# Substitutions in a minibinder designed against a BRCT domain-containing protein

The target is a BRCT domain-containing protein from Coprobacillaceae.

Target sequence: MNIYPFAFDEIFDIDLTGKFVVTGLFTSMRRSDVVHYIYSHGGTVLSAPTRATDYLIVGGEKSKTWKYGQYGTKIRKGLDLREKDEKILIISEEDFMRCIGG

Starting binder sequence: PTLDEMIAKYDIDNLPPELEDDLYVAEDLADEYFYLLEQGMSKDDAVRAIFAIFRKAGTKISKEVRNAILDKARNGITKRGMMQVFLALIAQ

Modelled complex:
Amino acid sequence: MNIYPFAFDEIFDIDLTGKFVVTGLFTSMRRSDVVHYIYSHGGTVLSAPTRATDYLIVGGEKSKTWKYGQYGTKIRKGLDLREKDEKILIISEEDFMRCIGG
Amino acid sequence: PTLDEMIAKYDIDNLPPELEDDLYVAEDLADEYFYLLEQGMSKDDAVRAIFAIFRKAGTKISKEVRNAILDKARNGITKRGMMQVFLALIAQ
């Protein structure tokens, strides 16, 4: 169940050589492991979403995220870019893991 | 314990893996604090808004520690400094 007040973009393929932002807490891999995976496959990880960002990956961990009751400035920036029709795709951890694990 | 003693328990440049998620939450809360300042909120009000988040999460903060945090904010605190403060609250 999506705990956020926004819909994730649906993807079927991912370009791991793209520009990524990673936020939130993760269940399938540690967030640091996601970052290393992206770099090892030729991608880059940015500190915050910009017009150059291809993907914003949002972790799927719900209990600690729900406990503190908010989503961070990286998500706010990503949503603003998407609303302005920038190329950024805001994707779930679940969809990211499906794309890389087959 | 004092705020400084609580902060001293953790080295954010060399955290054990089990605290990695806590550090990310601390960063999100620090970003929220500075976002509130950007929106025109006073330092005191921004800190108290973050205290309300901790209160809803069930984290108790002593009067002495709350006053110390307010004092650090009034004297100018960096994002890193606020991350250290919030990590100490989350991990305790």

All structures and effects on binding described here come from computational prediction, not from laboratory measurement.

## Met54

The first candidate has methionine in place of Phe54, and its predicted association with the target is disfavored relative to the parent, the best design so far. Phe54 lies in a binder loop against the target's Tyr68. With methionine, the model finds no reliable binding arrangement, suggesting that a flexible chain supports the tyrosine less well than a flat ring.

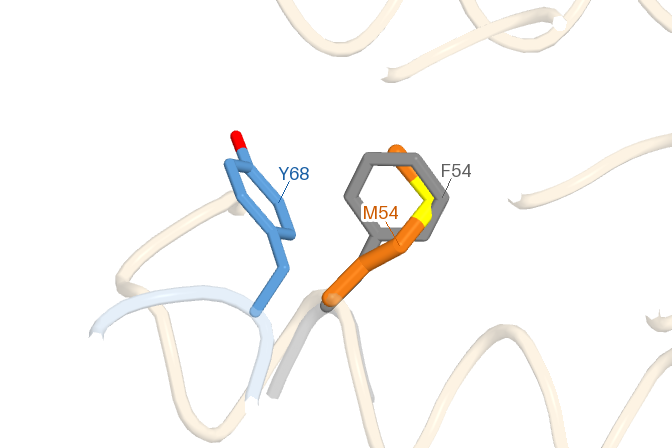
The Met54 substitution is overlaid on the parent's pose near target Tyr68, with the old side chain gray, the new one orange and target residues blue. In every panel, a dashed line is a polar contact in that particular model; the text counts only contacts that most of the models share.

## Glu21, Phe29 and Gly32

With glutamate in place of Asp21, phenylalanine in place of Leu29 and glycine in place of Glu32, predicted affinity goes down. These helix 2 positions originally meet the target's Leu25, Tyr68 and Arg76, respectively. Glycine cannot keep the salt bridge to Arg76 and tends to destabilize helices, but the candidate's placement is uncertain and no one substitution can be blamed.

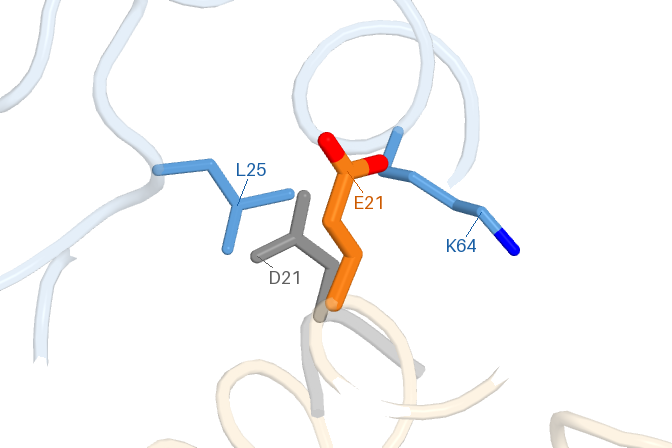
The Glu21 substitution is shown with target Leu25 and Lys64.

## Met31, Glu35 and Leu53

The modelled effect of methionine in place of Asp31, glutamate in place of Tyr35 and leucine in place of Ile53 is a reduction in binding. In the parent, Asp31 only grazes the target's Thr73, Tyr35 rests on Thr73 and Arg76, and Ile53, in helix 3, meets Tyr68. Losing the broad ring at position 35 may matter, although no dependable complex emerges to show it.

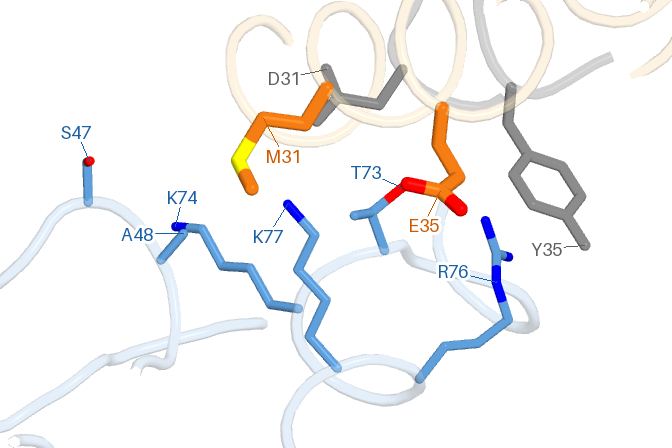
The Met31 and Glu35 substitutions are shown near target Ser47, Thr73, Lys74 and Arg76.

## Asn57

The candidate with asparagine in place of Ala57 is predicted to bind about as well as the parent. Alanine, in helix 4, contacts the target's Lys67 and Tyr68. Asparagine keeps the Lys67 contact and hydrogen-bonds to its backbone but leaves Tyr68, so gain and loss may cancel. The parent is retained.

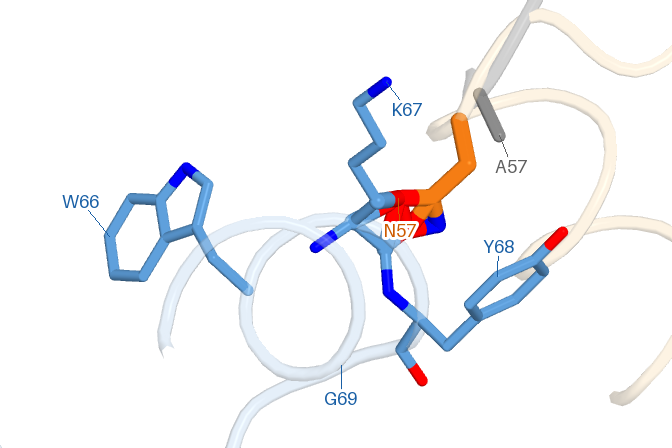
The Asn57 substitution is shown with target Lys67 and Tyr68.

## Leu24, Met25 and Thr57

With leucine in place of Tyr24, methionine in place of Val25 and threonine in place of Ala57, computed binding comes out weaker. The parent's Tyr24 lies against the target's Leu25 and Arg31, and Val25 against Lys64 and Tyr68. Reshaping both, along with position 57, may spoil the fit, but the candidate docks too uncertainly to tell.

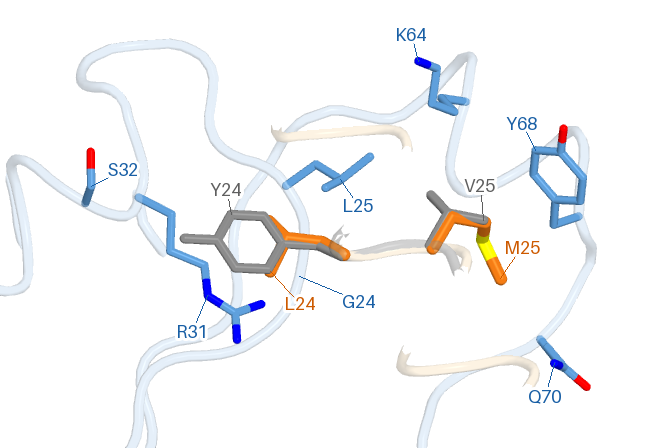
The Met25 and Leu24 substitutions are overlaid on the parent's pose near target Leu25, Arg31, Lys64 and Tyr68.

## Val32

For the binder carrying valine in place of Glu32, predicted association is disfavored. Valine can form neither the parent's salt bridge to the target's Arg76 nor any side-chain hydrogen bond, and no convincing complex results. Since the substitution stands alone, it suggests that this site prefers an acidic group.

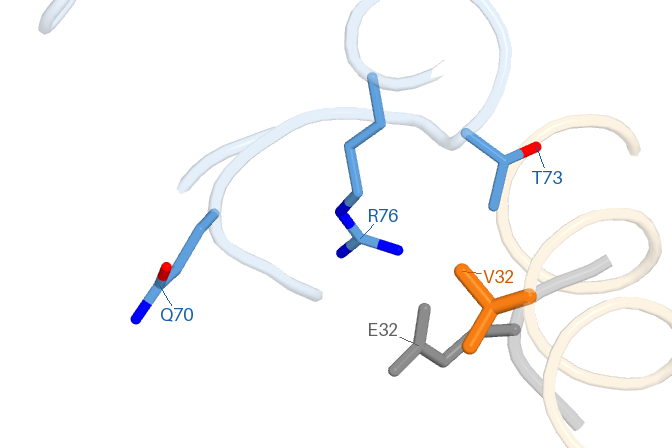
The Val32 substitution is shown with target Gln70, Thr73 and Arg76.

## Tyr29, Thr32 and Gln57

Predicted affinity falls with tyrosine in place of Leu29, threonine in place of Glu32 and glutamine in place of Ala57. The charge facing the target's Arg76 is again removed, while two residues touching its Tyr68 become larger and more polar. Either could contribute, and the binder's position is left unresolved.

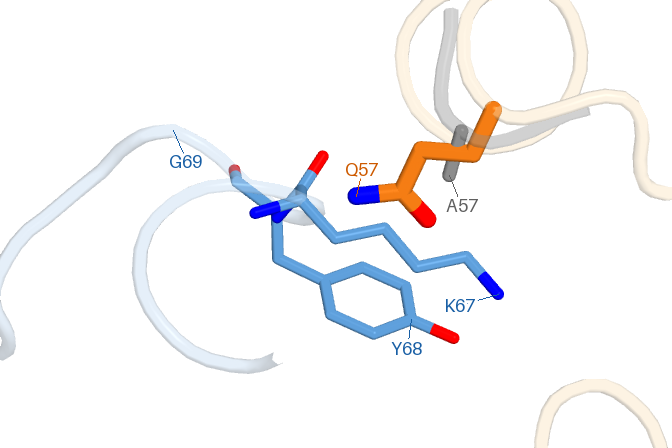
The Gln57 substitution is overlaid on the parent's pose near target Lys67 and Tyr68.

## Gln31, Tyr32 and Leu53

Glutamine in place of Asp31, tyrosine in place of Glu32 and leucine in place of Ile53 together reduce modelled binding, leaving no trustworthy arrangement. Helix 2 loses neighboring negative charges, including the partner of the target's Arg76. This fits a preference for acid at position 32, though the altered branching of residue 53 beside the target's Tyr68 may also count.

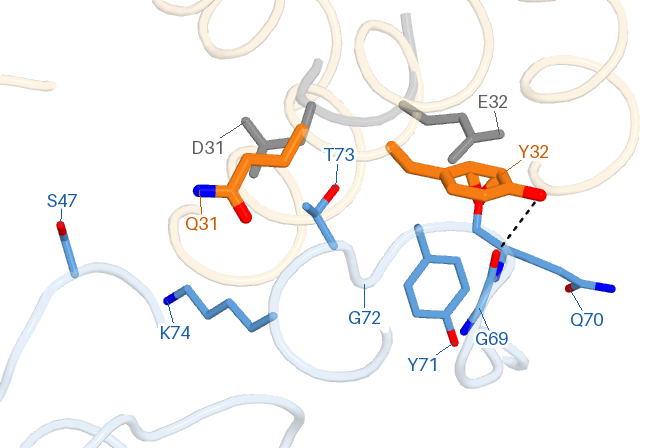
The Tyr32 and Gln31 substitutions are shown near target Ser47, Gly72, Thr73 and Lys74.

## Val59

The candidate with valine in place of Thr59 is expected to bind about as well as the parent. The threonine, in helix 4, only brushes the target's Tyr68, and the similarly shaped valine makes no lasting contact. The binder's Val25 newly reaches the target's Leu25, without evident benefit, and the substitution is not kept.

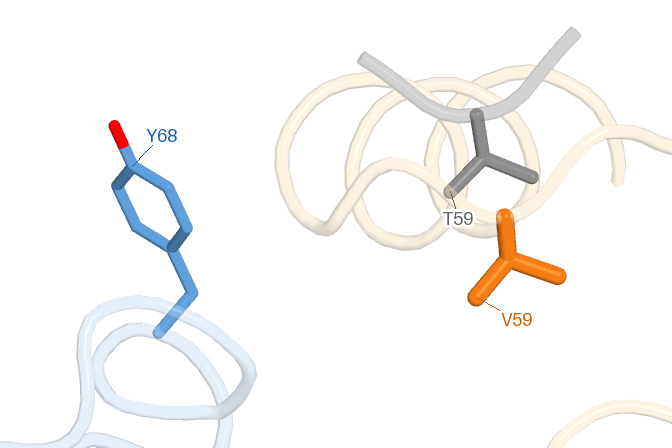
The Val59 substitution is shown with target Tyr68.

## Glu22, Leu27 and Ala29

With glutamate in place of Asp22, leucine in place of Glu27 and alanine in place of Leu29, predicted binding comes out weaker. These substitutions lengthen the salt-bridge partner of the target's Lys64, remove a charge near its Arg31 and shrink a side chain touching its Tyr68. Without a credible docked structure, their effects cannot be separated.

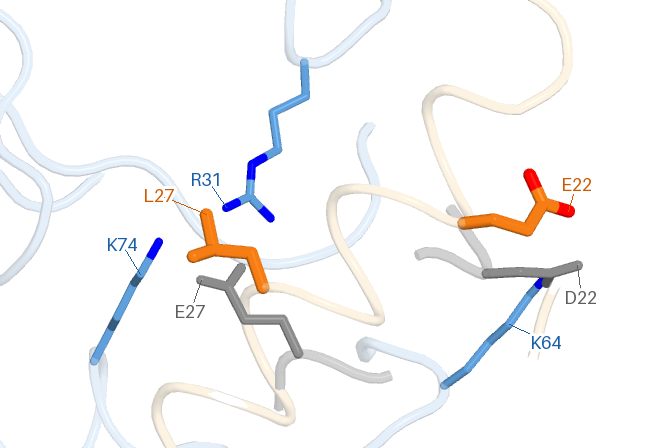
The Leu27 and Glu22 substitutions are shown with target Arg31, Lys64 and Lys74.

## Asn21

For the binder carrying asparagine in place of Asp21, predicted association is favored over the parent. Aspartate lies against the target's Leu25. Asparagine keeps that contact and adds the target's Lys64, while the binder's Val25 also reaches Leu25. A neutral amide is plausibly easier to accommodate beside leucine than a charged carboxylate. This candidate becomes the parent.

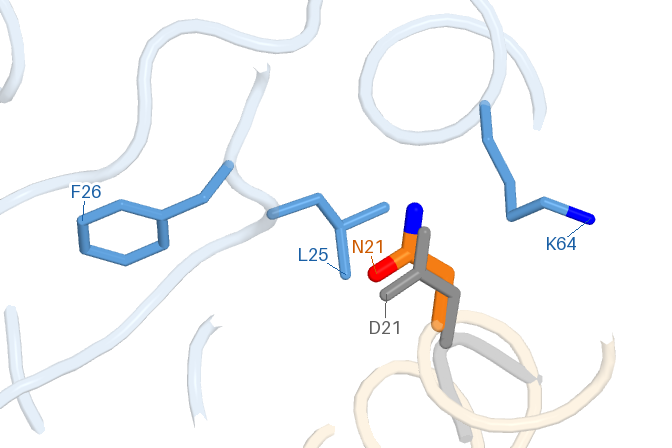
The Asn21 substitution is shown with target Leu25, Phe26 and Lys64.

## Asp32, Val57 and Asp67

Predicted affinity goes up with aspartate in place of Glu32, valine in place of Ala57 and aspartate in place of Asn67. Where glutamate paired with the target's Arg76, the shorter Asp32 sits against Gly72 and Thr73, hydrogen-bonding to both the backbone and side chain of Thr73. Val57 retains contact with the target's Lys67 and Tyr68, and position 67, in helix 5, stays clear of the interface.

The binder also shifts. Its Tyr24 now hydrogen-bonds to the target's Ser32, and its Asp28 to Thr23. In exchange, Glu20 loses its bond to Ser32, and Asp22 and Val25 leave the target's Lys64. The new hydrogen bonds may outweigh these losses, but credit belongs to the three substitutions jointly, and all are carried forward.

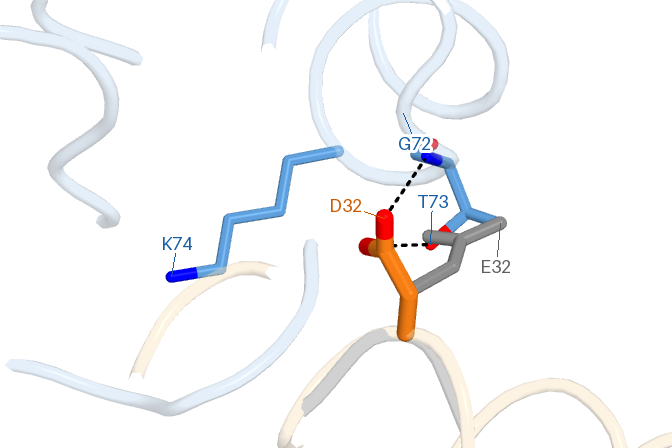
The Asp32 substitution is shown near target Gly72, Thr73 and Lys74, with the old binder overlaid on the new pose.

## Phe35, Trp53 and Glu54

The modelled effect of phenylalanine in place of Tyr35, tryptophan in place of Ile53 and glutamate in place of Phe54 is a large reduction in binding. Tyr35 now rests on the target's Ala48, Thr73 and Lys77, Ile53 on Tyr68 and Tyr71, and Phe54 on Tyr68. Added bulk and charge could both disturb this aromatic patch, though no reliable complex remains to confirm it.

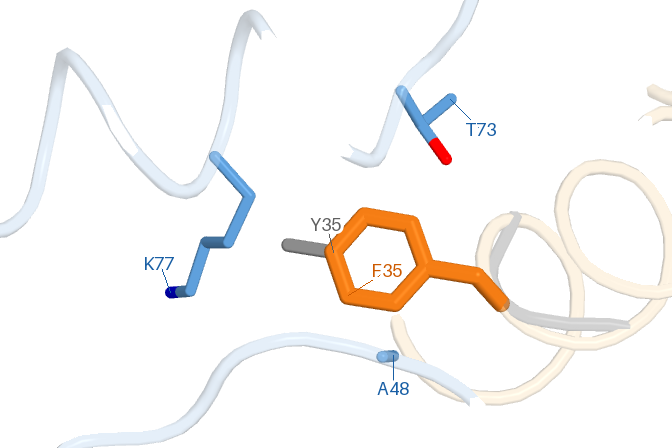
The Phe35 substitution is overlaid on the parent's pose near target Ala48, Thr73 and Lys77.

## Ile29, Ser49 and Trp54

The candidate with isoleucine in place of Leu29, serine in place of Ala49 and tryptophan in place of Phe54 is predicted to bind better. Tryptophan keeps the contact with the target's Tyr68 and extends to Gly72, whose lack of a side chain leaves room for a ring. Position 29 loses a marginal touch on Tyr68, and position 49 makes no steady contact before or after. The binder's Lys56 takes over from Val57 against the target's Lys67. The larger ring is a plausible cause, although it is not tested alone. All three substitutions enter the parent.

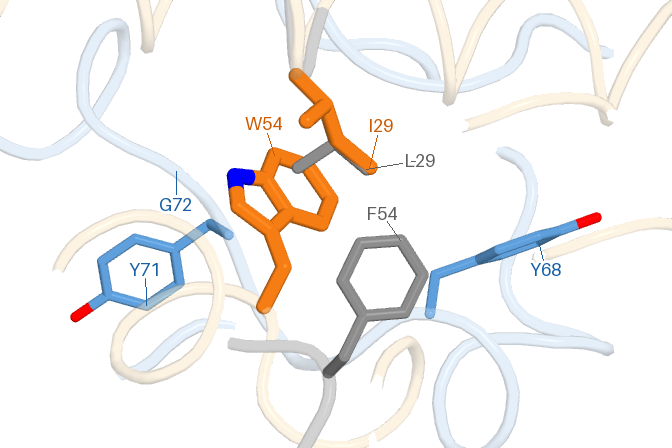
The Trp54 and Ile29 substitutions are shown near target Tyr68, Tyr71 and Gly72, with the old binder overlaid on the new pose.

## Glu36

With glutamate in place of Leu36, computed binding comes out far weaker, and the model cannot place the binder with confidence. Leu36, in helix 2, only skims the target's Thr73, so its contacts do not explain the loss. The leucine may instead support the binder's own fold.

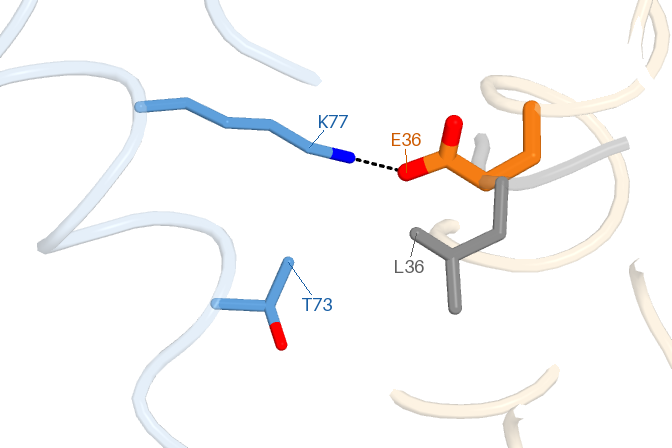
The Glu36 substitution is shown with target Thr73 and Lys77.

## Ala20, Glu22 and Glu56

For the binder carrying alanine in place of Glu20, glutamate in place of Asp22 and glutamate in place of Lys56, predicted association is disfavored. Position 20 loses its salt bridge to the target's Arg30, and position 22 its hydrogen bond to Tyr68. Glu56 still lies against the target's Lys67 and Tyr68 but lacks lysine's hydrogen bond to the Trp66 backbone. Any of these polar losses could contribute.

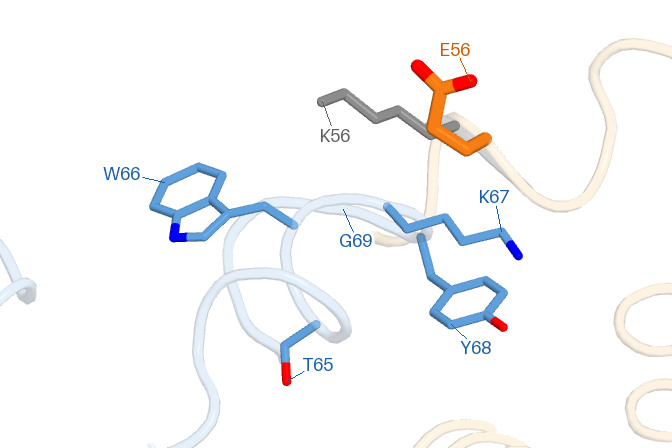
The Glu56 substitution is shown with target Trp66, Lys67 and Tyr68.

## Met35, Tyr53 and Glu90

Predicted affinity drops sharply with methionine in place of Tyr35, tyrosine in place of Ile53 and glutamate in place of Ile90. The candidate removes the ring lying on the target's Ala48, Thr73 and Lys77, enlarges the residue now meeting Gly72 and Arg76, and charges a nonpolar helix 6 contact with Tyr68. Each could be costly, but the docking is too doubtful to distinguish them.

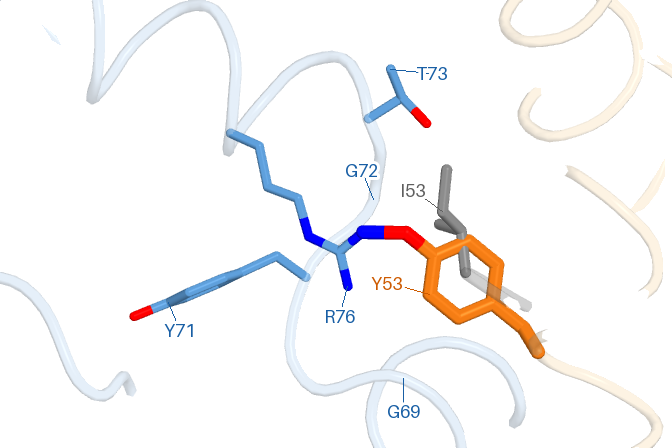
The Tyr53 substitution is shown with target Tyr71, Gly72 and Arg76.

## Lys27, Phe35 and Ile56

Lysine in place of Glu27, phenylalanine in place of Tyr35 and isoleucine in place of Lys56 greatly reduce modelled binding. Glu27 forms a salt bridge with the target's Arg31, whereas lysine brings positive charge close to Arg31 and Lys74. Phe35 preserves the tyrosine's packing, while Ile56 keeps only the target's Tyr68, losing Trp66 and Lys67. The binder's Tyr24 and Asp31 also part from the target's Leu25 and Ser47, respectively. Repulsion is a likely contributor, though it is not isolated.

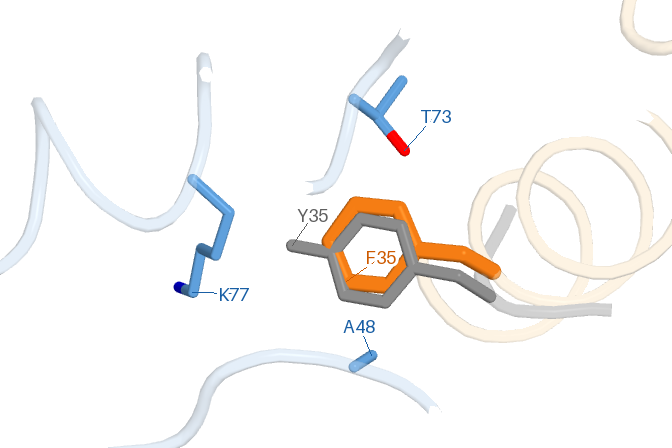
The Phe35 substitution is shown with target Ala48, Thr73 and Lys77.

## The final design and the target's preferences

The best design carries Asn21, Ile29, Asp32, Ser49, Trp54, Val57 and Asp67. It is predicted to bind far better than the starting binder, with a confidently modelled interface.

Final binder sequence: PTLDEMIAKYDIDNLPPELENDLYVAEDIADDYFYLLEQGMSKDDAVRSIFAIWRKVGTKISKEVRDAILDKARNGITKRGMMQVFLALIAQ

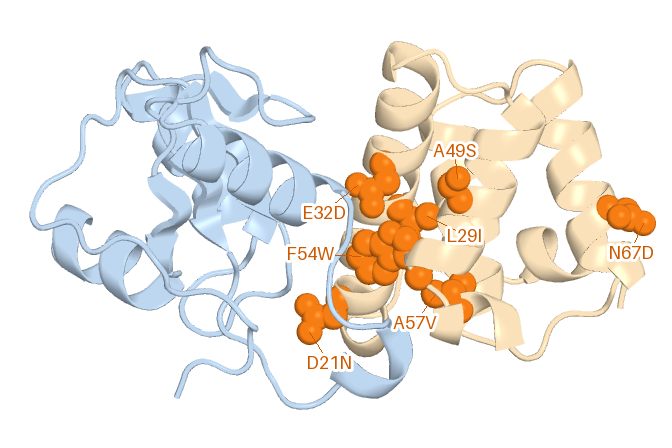
The final complex shows the target in pale blue, the binder in pale orange and side chains that differ from the start as orange spheres.

The predictions favor an acidic face on helix 2. Glu20 pairs with the target's Arg30, Glu27 with Arg31, Asp28 with Arg31 and Lys74, and Asp31 with Lys74. Short acids also supply hydrogen bonds, from Asp32 to the target's Thr73 and from Asp22 to its Tyr68. Near the target's Leu25, neutral residues are favored: Asn21, Val25 and Tyr24, which also bonds to the target's Ser32.

Around the target's Tyr68 and Gly72, the predictions favor a large aromatic at binder position 54, supported by isoleucines at 53 and 90, with Lys56 reaching the target's Trp66 backbone. A ring at position 35 covers the target's Ala48, Thr73 and Lys77.

Single substitutions argue against valine at 32, methionine at 54 and especially glutamate at 36. More tentatively, the combined substitutions argue against positive charge at 27, bulky aromatics at 53, acids at 54 or 90, and giving up Lys56.